Engineer: The target is cyclic pyranopterin monophosphate synthase.

Target sequence: MSKLSHVDNSGKATMVDVSAKEKTSRIAVAQGKIFVGKEAFEHIQENKIKKGDVLSIAQISGIMGAKKTSELIPLCHNLFLSKVDVSCELDEKESAVWVKATAKTEGKTGVEMEALTAVSVACLTIYDMCKAVNKEMVISEIQLLEKSGGKSGHFKFGGEK

Starting binder: SETEKERQEKLYNKVAEMVKNGGSDSDILQAILKSVNKAETSDEMASIFRLVLKLLDDEKYKPLKKQIEKFLKELSDDDDFINQ

The predicted pose of the binder on its target:
């Protein structure tokens, strides 16, 4: 038995049936970027040095977002995630923050949407915390970098495999 | 492997020591981040936030306390802790 799709008489979309898939270790890595501009960038650096940082709050928010992906993306399964890691790296040349997220589960479906959601929420959190300084920030380059586990095998952005 | 109870006990002791020693908001946020990274459910994350809030009585932590209360509100309804 492969996938079963259910569409009721109202045309309601249903989740993909994963009951036949084998549980495996599944990992996804995603990345995104927020261009914050010079003034906001300096503010982010000052907070990191002085008392606390925008980046720690964004990382926590991103992890929370990953665990709520099924609430944001209606057709995704609500997954048990054994690990969600969100990290931020400052890019002074571009006045930007790079965000990377790793999601891992032991389950029957991949976690690429959870990784992508974590990155997206972290970027939005940075935007929200800095918006008094800059209303023209751009979130860009939200992309899947790597996926492994499951039957479809390994994916890595850039094609080296 | 480490249970949720064991993770929470370690976090409680670490943050309590930080607070006793006048630790910074950033250090406390980093401890929270490490625990949230390992949390398996939204309920565990909420428990982490509530645990830390109980330790932040000093006025110096008022901004951090407000931020953690926002995390709690985002995770769930606000019926338990924030409304008290």
């Amino acid at each position: 038995m492969s996938k079963l799709s259910h569409v009721d008489n109202s045309g309601k979309a249903t989740m993909v049936d994963v009951s036949a898939k084998e549980k495996t270790s599944r990992i996804a890595v995603a990345q995104g970027k927020i261009f914050v501009g010079k003034e906001a960038f300096e503010h982010i650096q000052e907070n990191k040095i002085k008392k606390g940082d925008v980046l720690s709050i964004a990382q926590i928010s991103g992890i929370m977002g990953a665990k709520k992906t099924s609430e944001l993306i209606p057709l995704c399964h609500n997954l048990f995630l054994s690990k969600v890691d969100v990290s931020c790296e400052l890019d002074e040349k571009e006045s930007a923050v790079w965000v990377k997220a790793t999601a891992k589960t032991e389950g029957k479906t991949g976690v690429e949407m959870e990784a992508l959601t974590a990155v997206s929420v972290a970027c939005l959190t940075i935007y929200d915390m800095c918006k008094a300084v800059n209303k023209e920030m751009v979130i860009s380059e939200i992309q899947l970098l790597e996926k492994s586990g499951g039957k479809s095998g390994h994916f890595k952005f850039g094609g080296e495999k | 492997s480490e249970t949720e109870k064991e993770r929470q006990e370690k976090l409680y002791n670490k943050v309590a020591e930080m607070v006793k020693n006048g630790g910074s908001d950033s250090d406390i946020l980093q401890a929270i981040l490490k625990s949230v990274n390992k949390a398996e459910t939204s309920d565990e994350m909420a428990s982490i936030f509530r645990l830390v809030l109980k330790l932040l009585d000093d006025e110096k932590y008022k901004p951090l306390k407000k931020q953690i209360e926002k995390f709690l509100k985002e995770l769930s309804d606000d019926d338990d802790f924030i409304n008290q």

Analyst: All structures and outcomes here are computed predictions, not measurements.

Engineer: The binder's loop residue Ala39 hydrogen-bonds through its backbone to target Lys67. Does Ala39Pro make a better binder than the incumbent, the starting design?

Analyst: No, a far poorer one is predicted, with no reliable bound arrangement. Proline restricts the backbone and may distort the loop that meets Lys67.

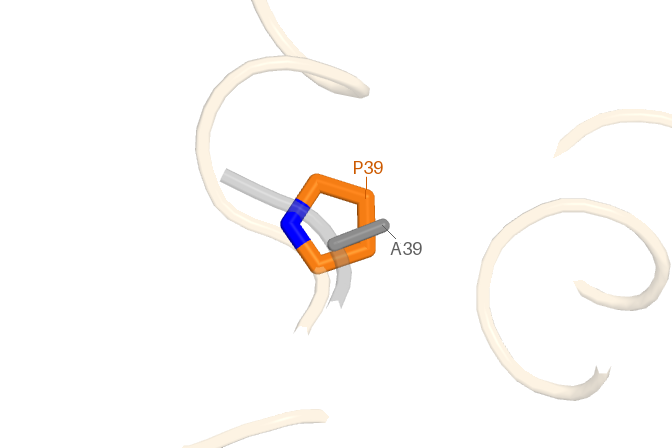
Ala39Pro laid onto the earlier pose, old side chain gray and new orange, with no target residue (blue in these close-ups) near enough to draw. Each close-up shows one of several predicted models, with close polar atoms joined by dashes; the text follows the consensus of the predictions, so the two can differ.

Engineer: Gln30, in binder helix 2, hydrogen-bonds to target Ser56. Should Gln30Tyr bind worse?

Analyst: Yes, far worse in the model. Tyrosine only grazes Ser56, its rigid ring probably unable to position a bonding group as glutamine does.

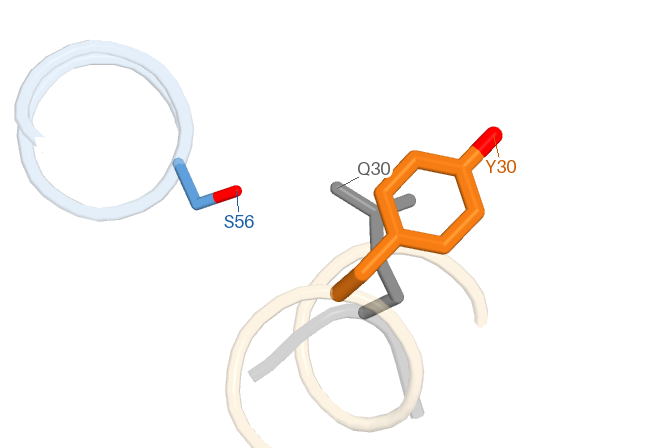
Gln30Tyr with target Ser56.

Engineer: Neighboring Leu29 rests against target Ser56. Does Leu29Phe weaken binding?

Analyst: Yes, greatly, by prediction. The ring reaches target Ile57 and Ile60 as well as Ser56, so contacts alone don't explain it. It may crowd the interface.

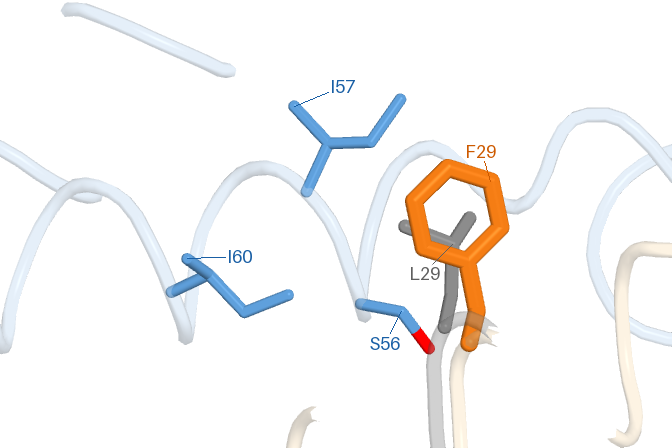
Leu29Phe with target Ser56, Ile57 and Ile60.

Engineer: Binder Leu33 meets target Gln59 and Ile60, and Ala39 bonds to Lys67. In helix 4, Gln67 meets target Ile57, and Leu75 meets Met64. Are Leu33Asn, Ala39Phe, Gln67Met and Leu75Tyr together bad news?

Analyst: Yes, predicted binding suffers badly, and the binder's placement becomes uncertain. Polar asparagine against Ile60 is one suspect, but nothing isolates it.

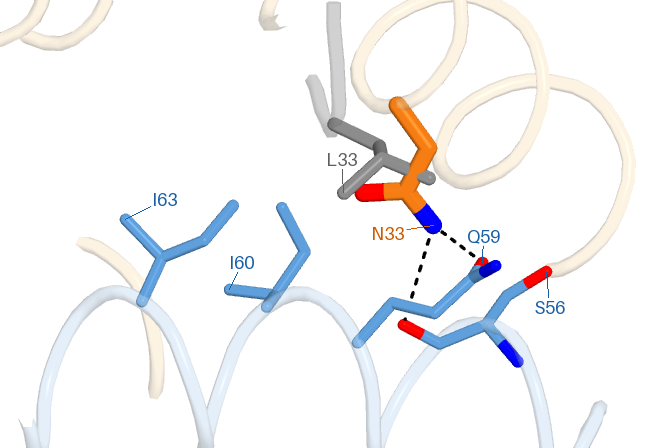
Leu33Asn with target Ser56, Gln59, Ile60 and Ile63.

Engineer: Glu74, in helix 4, lies against target Met64, its backbone bonding to Lys68. Is Glu74Lys a better binder?

Analyst: No, it is predicted to be poorer. The bond survives and binder Asn37 gains contact with target Asp85, but the Met64 packing goes. Positive charge near Lys68 may also hurt.

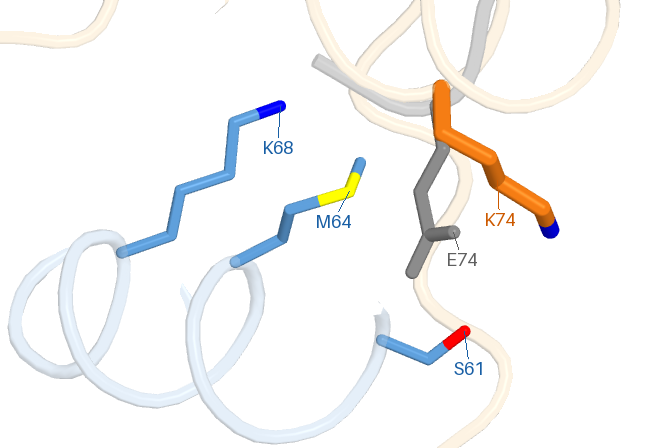
Glu74Lys with target Ser61, Met64 and Lys68.

Engineer: Binder Ser26 contacts target Lys51, which Ser24 brushes. Loop residues Glu40 and Thr41 skim target Lys67, and Glu40 also Phe80 and Leu81. Should Ser24Gln, Ser26Thr, Glu40Asn and Thr41Ile together bind worse?

Analyst: Yes, far worse by prediction, with no dependable docking. These mostly light contacts don't explain so large a loss.

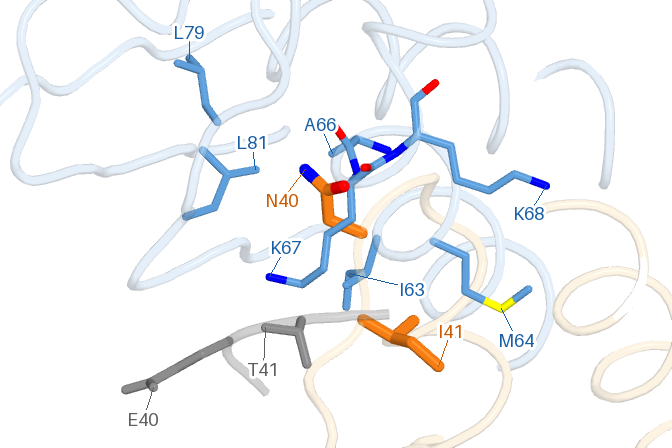
Glu40Asn and Thr41Ile laid onto the earlier pose, with target residues including Lys67 and Leu81.

Engineer: Asn37, in helix 2, grazes target Ile63, Lys83, Val84 and Asp85, and Thr41 grazes Lys67. Binder Leu51 and Lys73 have no lasting contact. Do Asn37Ala, Thr41Ser, Leu51Ile and Lys73Arg weaken binding?

Analyst: No, they strengthen predicted binding, and all four enter the new incumbent. Ala37 makes a backbone-to-backbone hydrogen bond with target Val84, while the others hold no steady contact. A small side chain may let the helix approach that strand, though the credit belongs to the group.

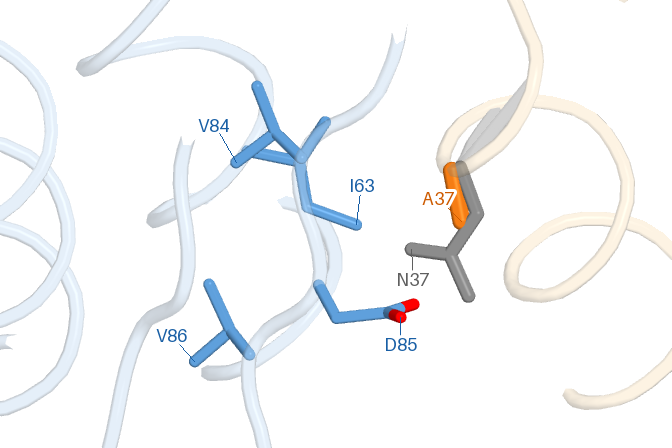
Asn37Ala with target Ile63, Val84, Asp85 and Val86.

Engineer: Phe49, in helix 3, and Phe71, in helix 4, cover target Ile60 and Met64. Binder Phe71 and Gln67 touch target Ile57, and Lys70 forms a salt bridge with target Asp128. Are Phe49Leu, Gln67Ala, Lys70Arg and Phe71Trp bad news?

Analyst: Yes, modelled binding falls steeply, and no trustworthy complex emerges. Resizing both rings may spoil the hydrophobic fit, but the blame can't be divided.

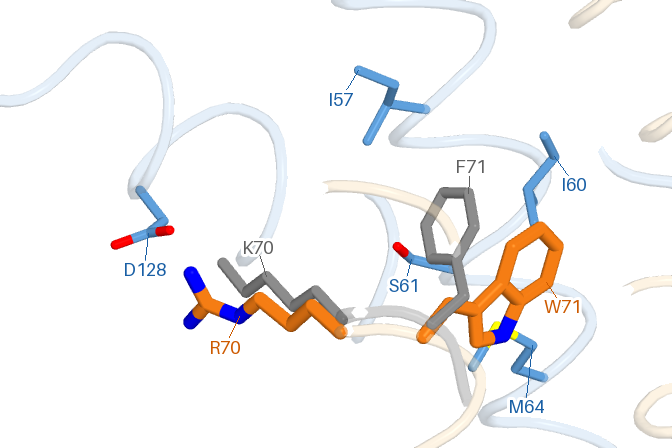
Phe71Trp and Lys70Arg laid onto the earlier pose, with target Ile57, Ile60, Ser61, Met64 and Asp128.

Engineer: Is Phe71Leu alone, replacing the ring that spans target Ile57, Ile60 and Met64, a better binder?

Analyst: No, the prediction is far poorer. Leucine keeps only Met64. It is hydrophobic too, but apparently too small to cover the patch.

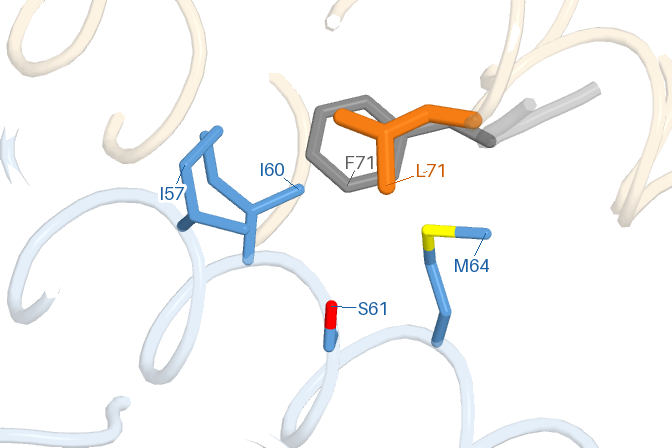
Phe71Leu with target Ile57, Ile60, Ser61 and Met64.

Engineer: Phe71 covers that patch, Leu75 touches target Met64, and binder Lys38 and Ser76 lack steady partners. Should Lys38Met, Phe71Ile, Leu75Tyr and Ser76Gln bind worse?

Analyst: Yes, far worse is expected. Ile71 keeps only Met64, and binder Glu74 loses its bond to target Lys68. Tyr75 adds Lys68, Met38 reaches target Lys83, and Leu33 gains target Ile63, but these seemingly can't offset the missing ring.

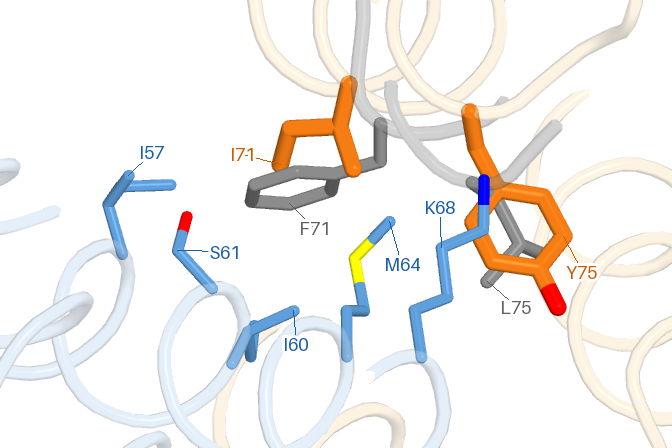
Phe71Ile and Leu75Tyr with target Ile57, Ile60, Ser61, Met64 and Lys68.

Engineer: Met45, in helix 3, lies against target Met64 and Lys67. Glu40 skims target Lys67, Phe80 and Leu81, while binder Thr3 and Ser41 have no steady contact. Do Thr3Ser, Glu40Lys, Ser41Thr and Met45Ile weaken binding?

Analyst: Yes, in the prediction they do. Ile45 keeps both partners, Lys40 settles against Leu81, and Thr41 brushes Lys67, Phe80 and Leu81. The contacts show no clear cause, though reversing a charge near Lys67 could contribute.

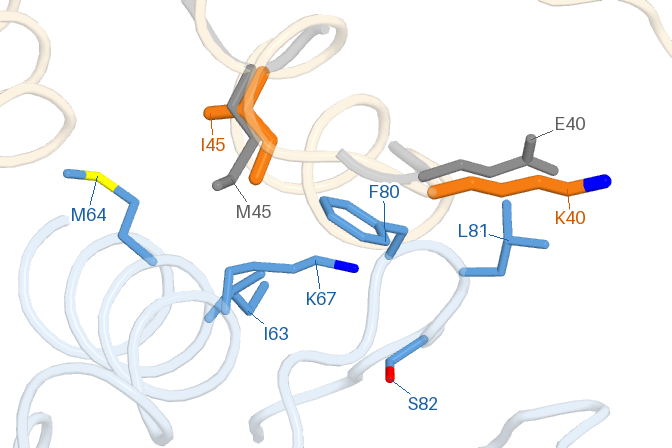
Glu40Lys and Met45Ile with target residues including Met64, Lys67 and Leu81.

Engineer: Binder Gln30 bonds to target Ser56, Ser42 grazes Lys67 and Lys68, Gln67 meets Ile57, and Leu75 meets Met64. Are Gln30His, Ser42Thr, Gln67His and Leu75Met bad news?

Analyst: Yes, predicted binding suffers heavily. His67 and Met75 keep their partners, but His30 and Thr42 lose steady contact. The missing Ser56 bond is a plausible cause, echoing Gln30Tyr.

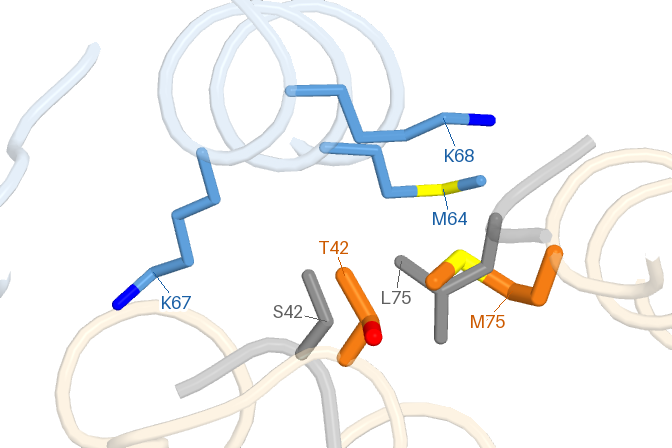
Leu75Met and Ser42Thr with target Met64, Lys67 and Lys68.

Engineer: Ile32, in helix 2, presses on target Ile60, and Met45 on Met64 and Lys67. Binder Glu40 touches lightly, and Asp25 has no steady partner. Do Asp25Gly, Ile32Met, Glu40Pro and Met45Ile make a better binder?

Analyst: No, a poorer one by prediction. Pro40 contacts target Phe80, but Met32 only brushes Ile60 and Ile45 loses Met64. Looser hydrophobic packing may be responsible.

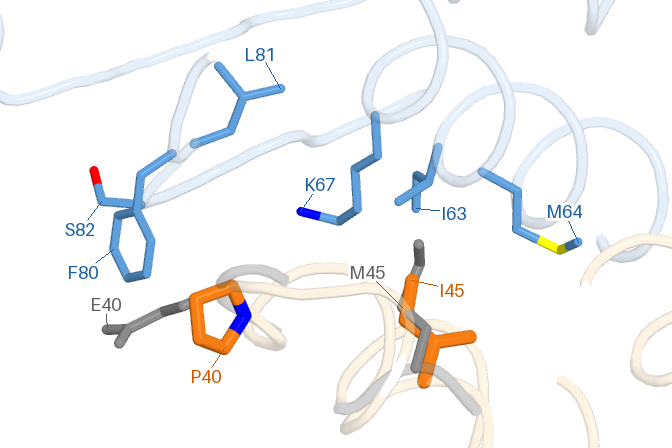
Met45Ile and Glu40Pro with target residues including Met64, Lys67 and Phe80.

Engineer: Binder Gln30 bonds to target Ser56, Ala37 to Val84, and Met45 meets Met64 and Lys67. Binder Arg73 has no steady partner. Should Gln30Asn, Ala37Arg, Met45Ile and Arg73Lys bind worse?

Analyst: No, about the same is predicted, so the incumbent stays. Asn30 keeps the Ser56 bond, while Ile45 retains only Lys67. Arg37 trades Val84 for a salt bridge with target Asp85 and hydrogen bonds to Gln59 and the Val86 backbone. Binder Glu40 pairs backbones with target Ser82. Gains and losses may cancel.

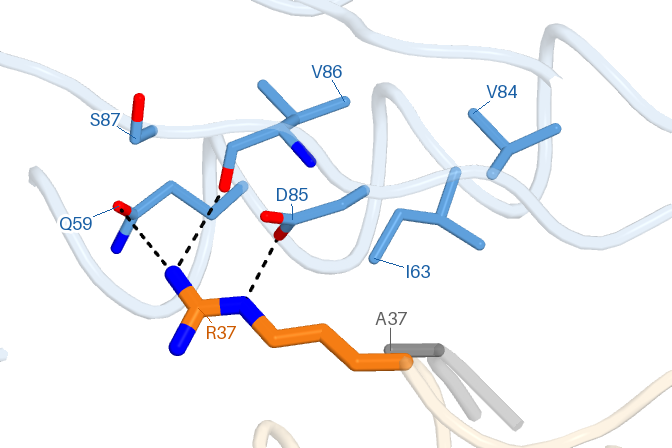
Ala37Arg with target residues including Gln59, Asp85 and Val86.

Engineer: Ser42, in helix 3, skims target Lys67 and Lys68. Does Ser42Gln weaken binding?

Analyst: No, predicted binding looks unaffected, and the incumbent stands. Glutamine merely brushes target Lys68 and Glu71, suggesting a peripheral position.

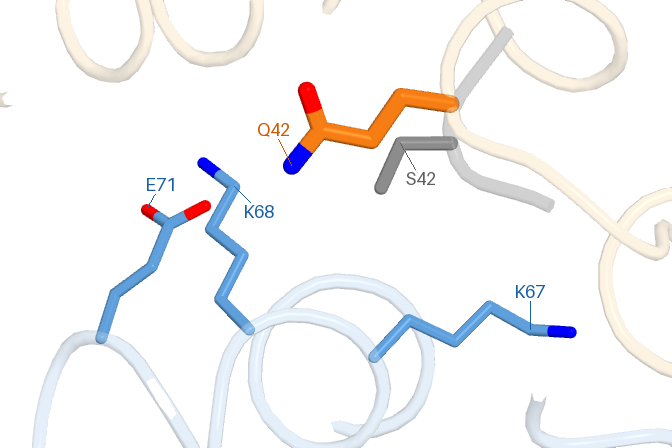
Ser42Gln with target Lys67, Lys68 and Glu71.

Engineer: Leu33, in helix 2, sits against target Gln59 and Ile60. Is Leu33Val bad news?

Analyst: No, good news: predicted binding rises, and this becomes the incumbent. Valine keeps both contacts, binder Gln30 adds a hydrogen bond to Gln59, and binder Asp78 gains a salt bridge with target Lys68. The shorter side chain may let the binder settle closer.

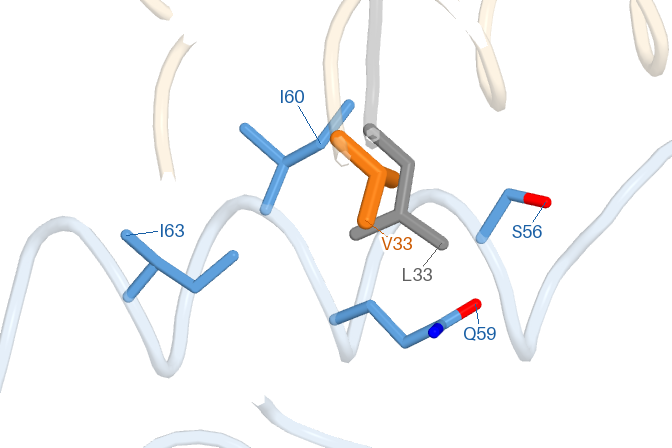
Leu33Val with target Ser56, Gln59, Ile60 and Ile63.

Engineer: Which design is best overall?

Analyst: That one, carrying Leu33Val, Asn37Ala, Thr41Ser, Leu51Ile and Lys73Arg. It has a confidently modelled interface and is predicted to bind far better than the start.

Final binder: SETEKERQEKLYNKVAEMVKNGGSDSDILQAIVKSVAKAESSDEMASIFRIVLKLLDDEKYKPLKKQIEKFLRELSDDDDFINQ

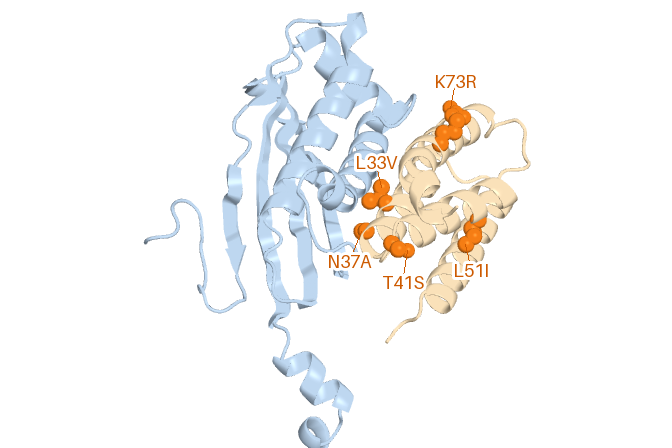
The final complex, target pale blue and binder pale orange, with side chains that differ from the start as orange spheres.

Engineer: What does this target want from a binder?

Analyst: The predictions favor close hydrophobic cover of target Ile57, Ile60, Ile63 and Met64. Binder Phe71 is central, joined by Ile32, Val36, Met45, Phe49 and Leu75. Size matters: leucine does better than phenylalanine at binder position 29, and valine better than leucine at 33.

Around that patch, they favor an amide at binder position 30 for target Ser56, Ala39's backbone bond to target Lys67, and binder Asp78 near target Lys68. Alanine at binder position 37 reaches the target's strand, though arginine is tolerated in combination.

They disfavor proline at binder position 39, rings at 29 or 30, smaller aliphatic side chains at 71, and lysine at 74. Extra contacts alone don't ensure better predicted binding.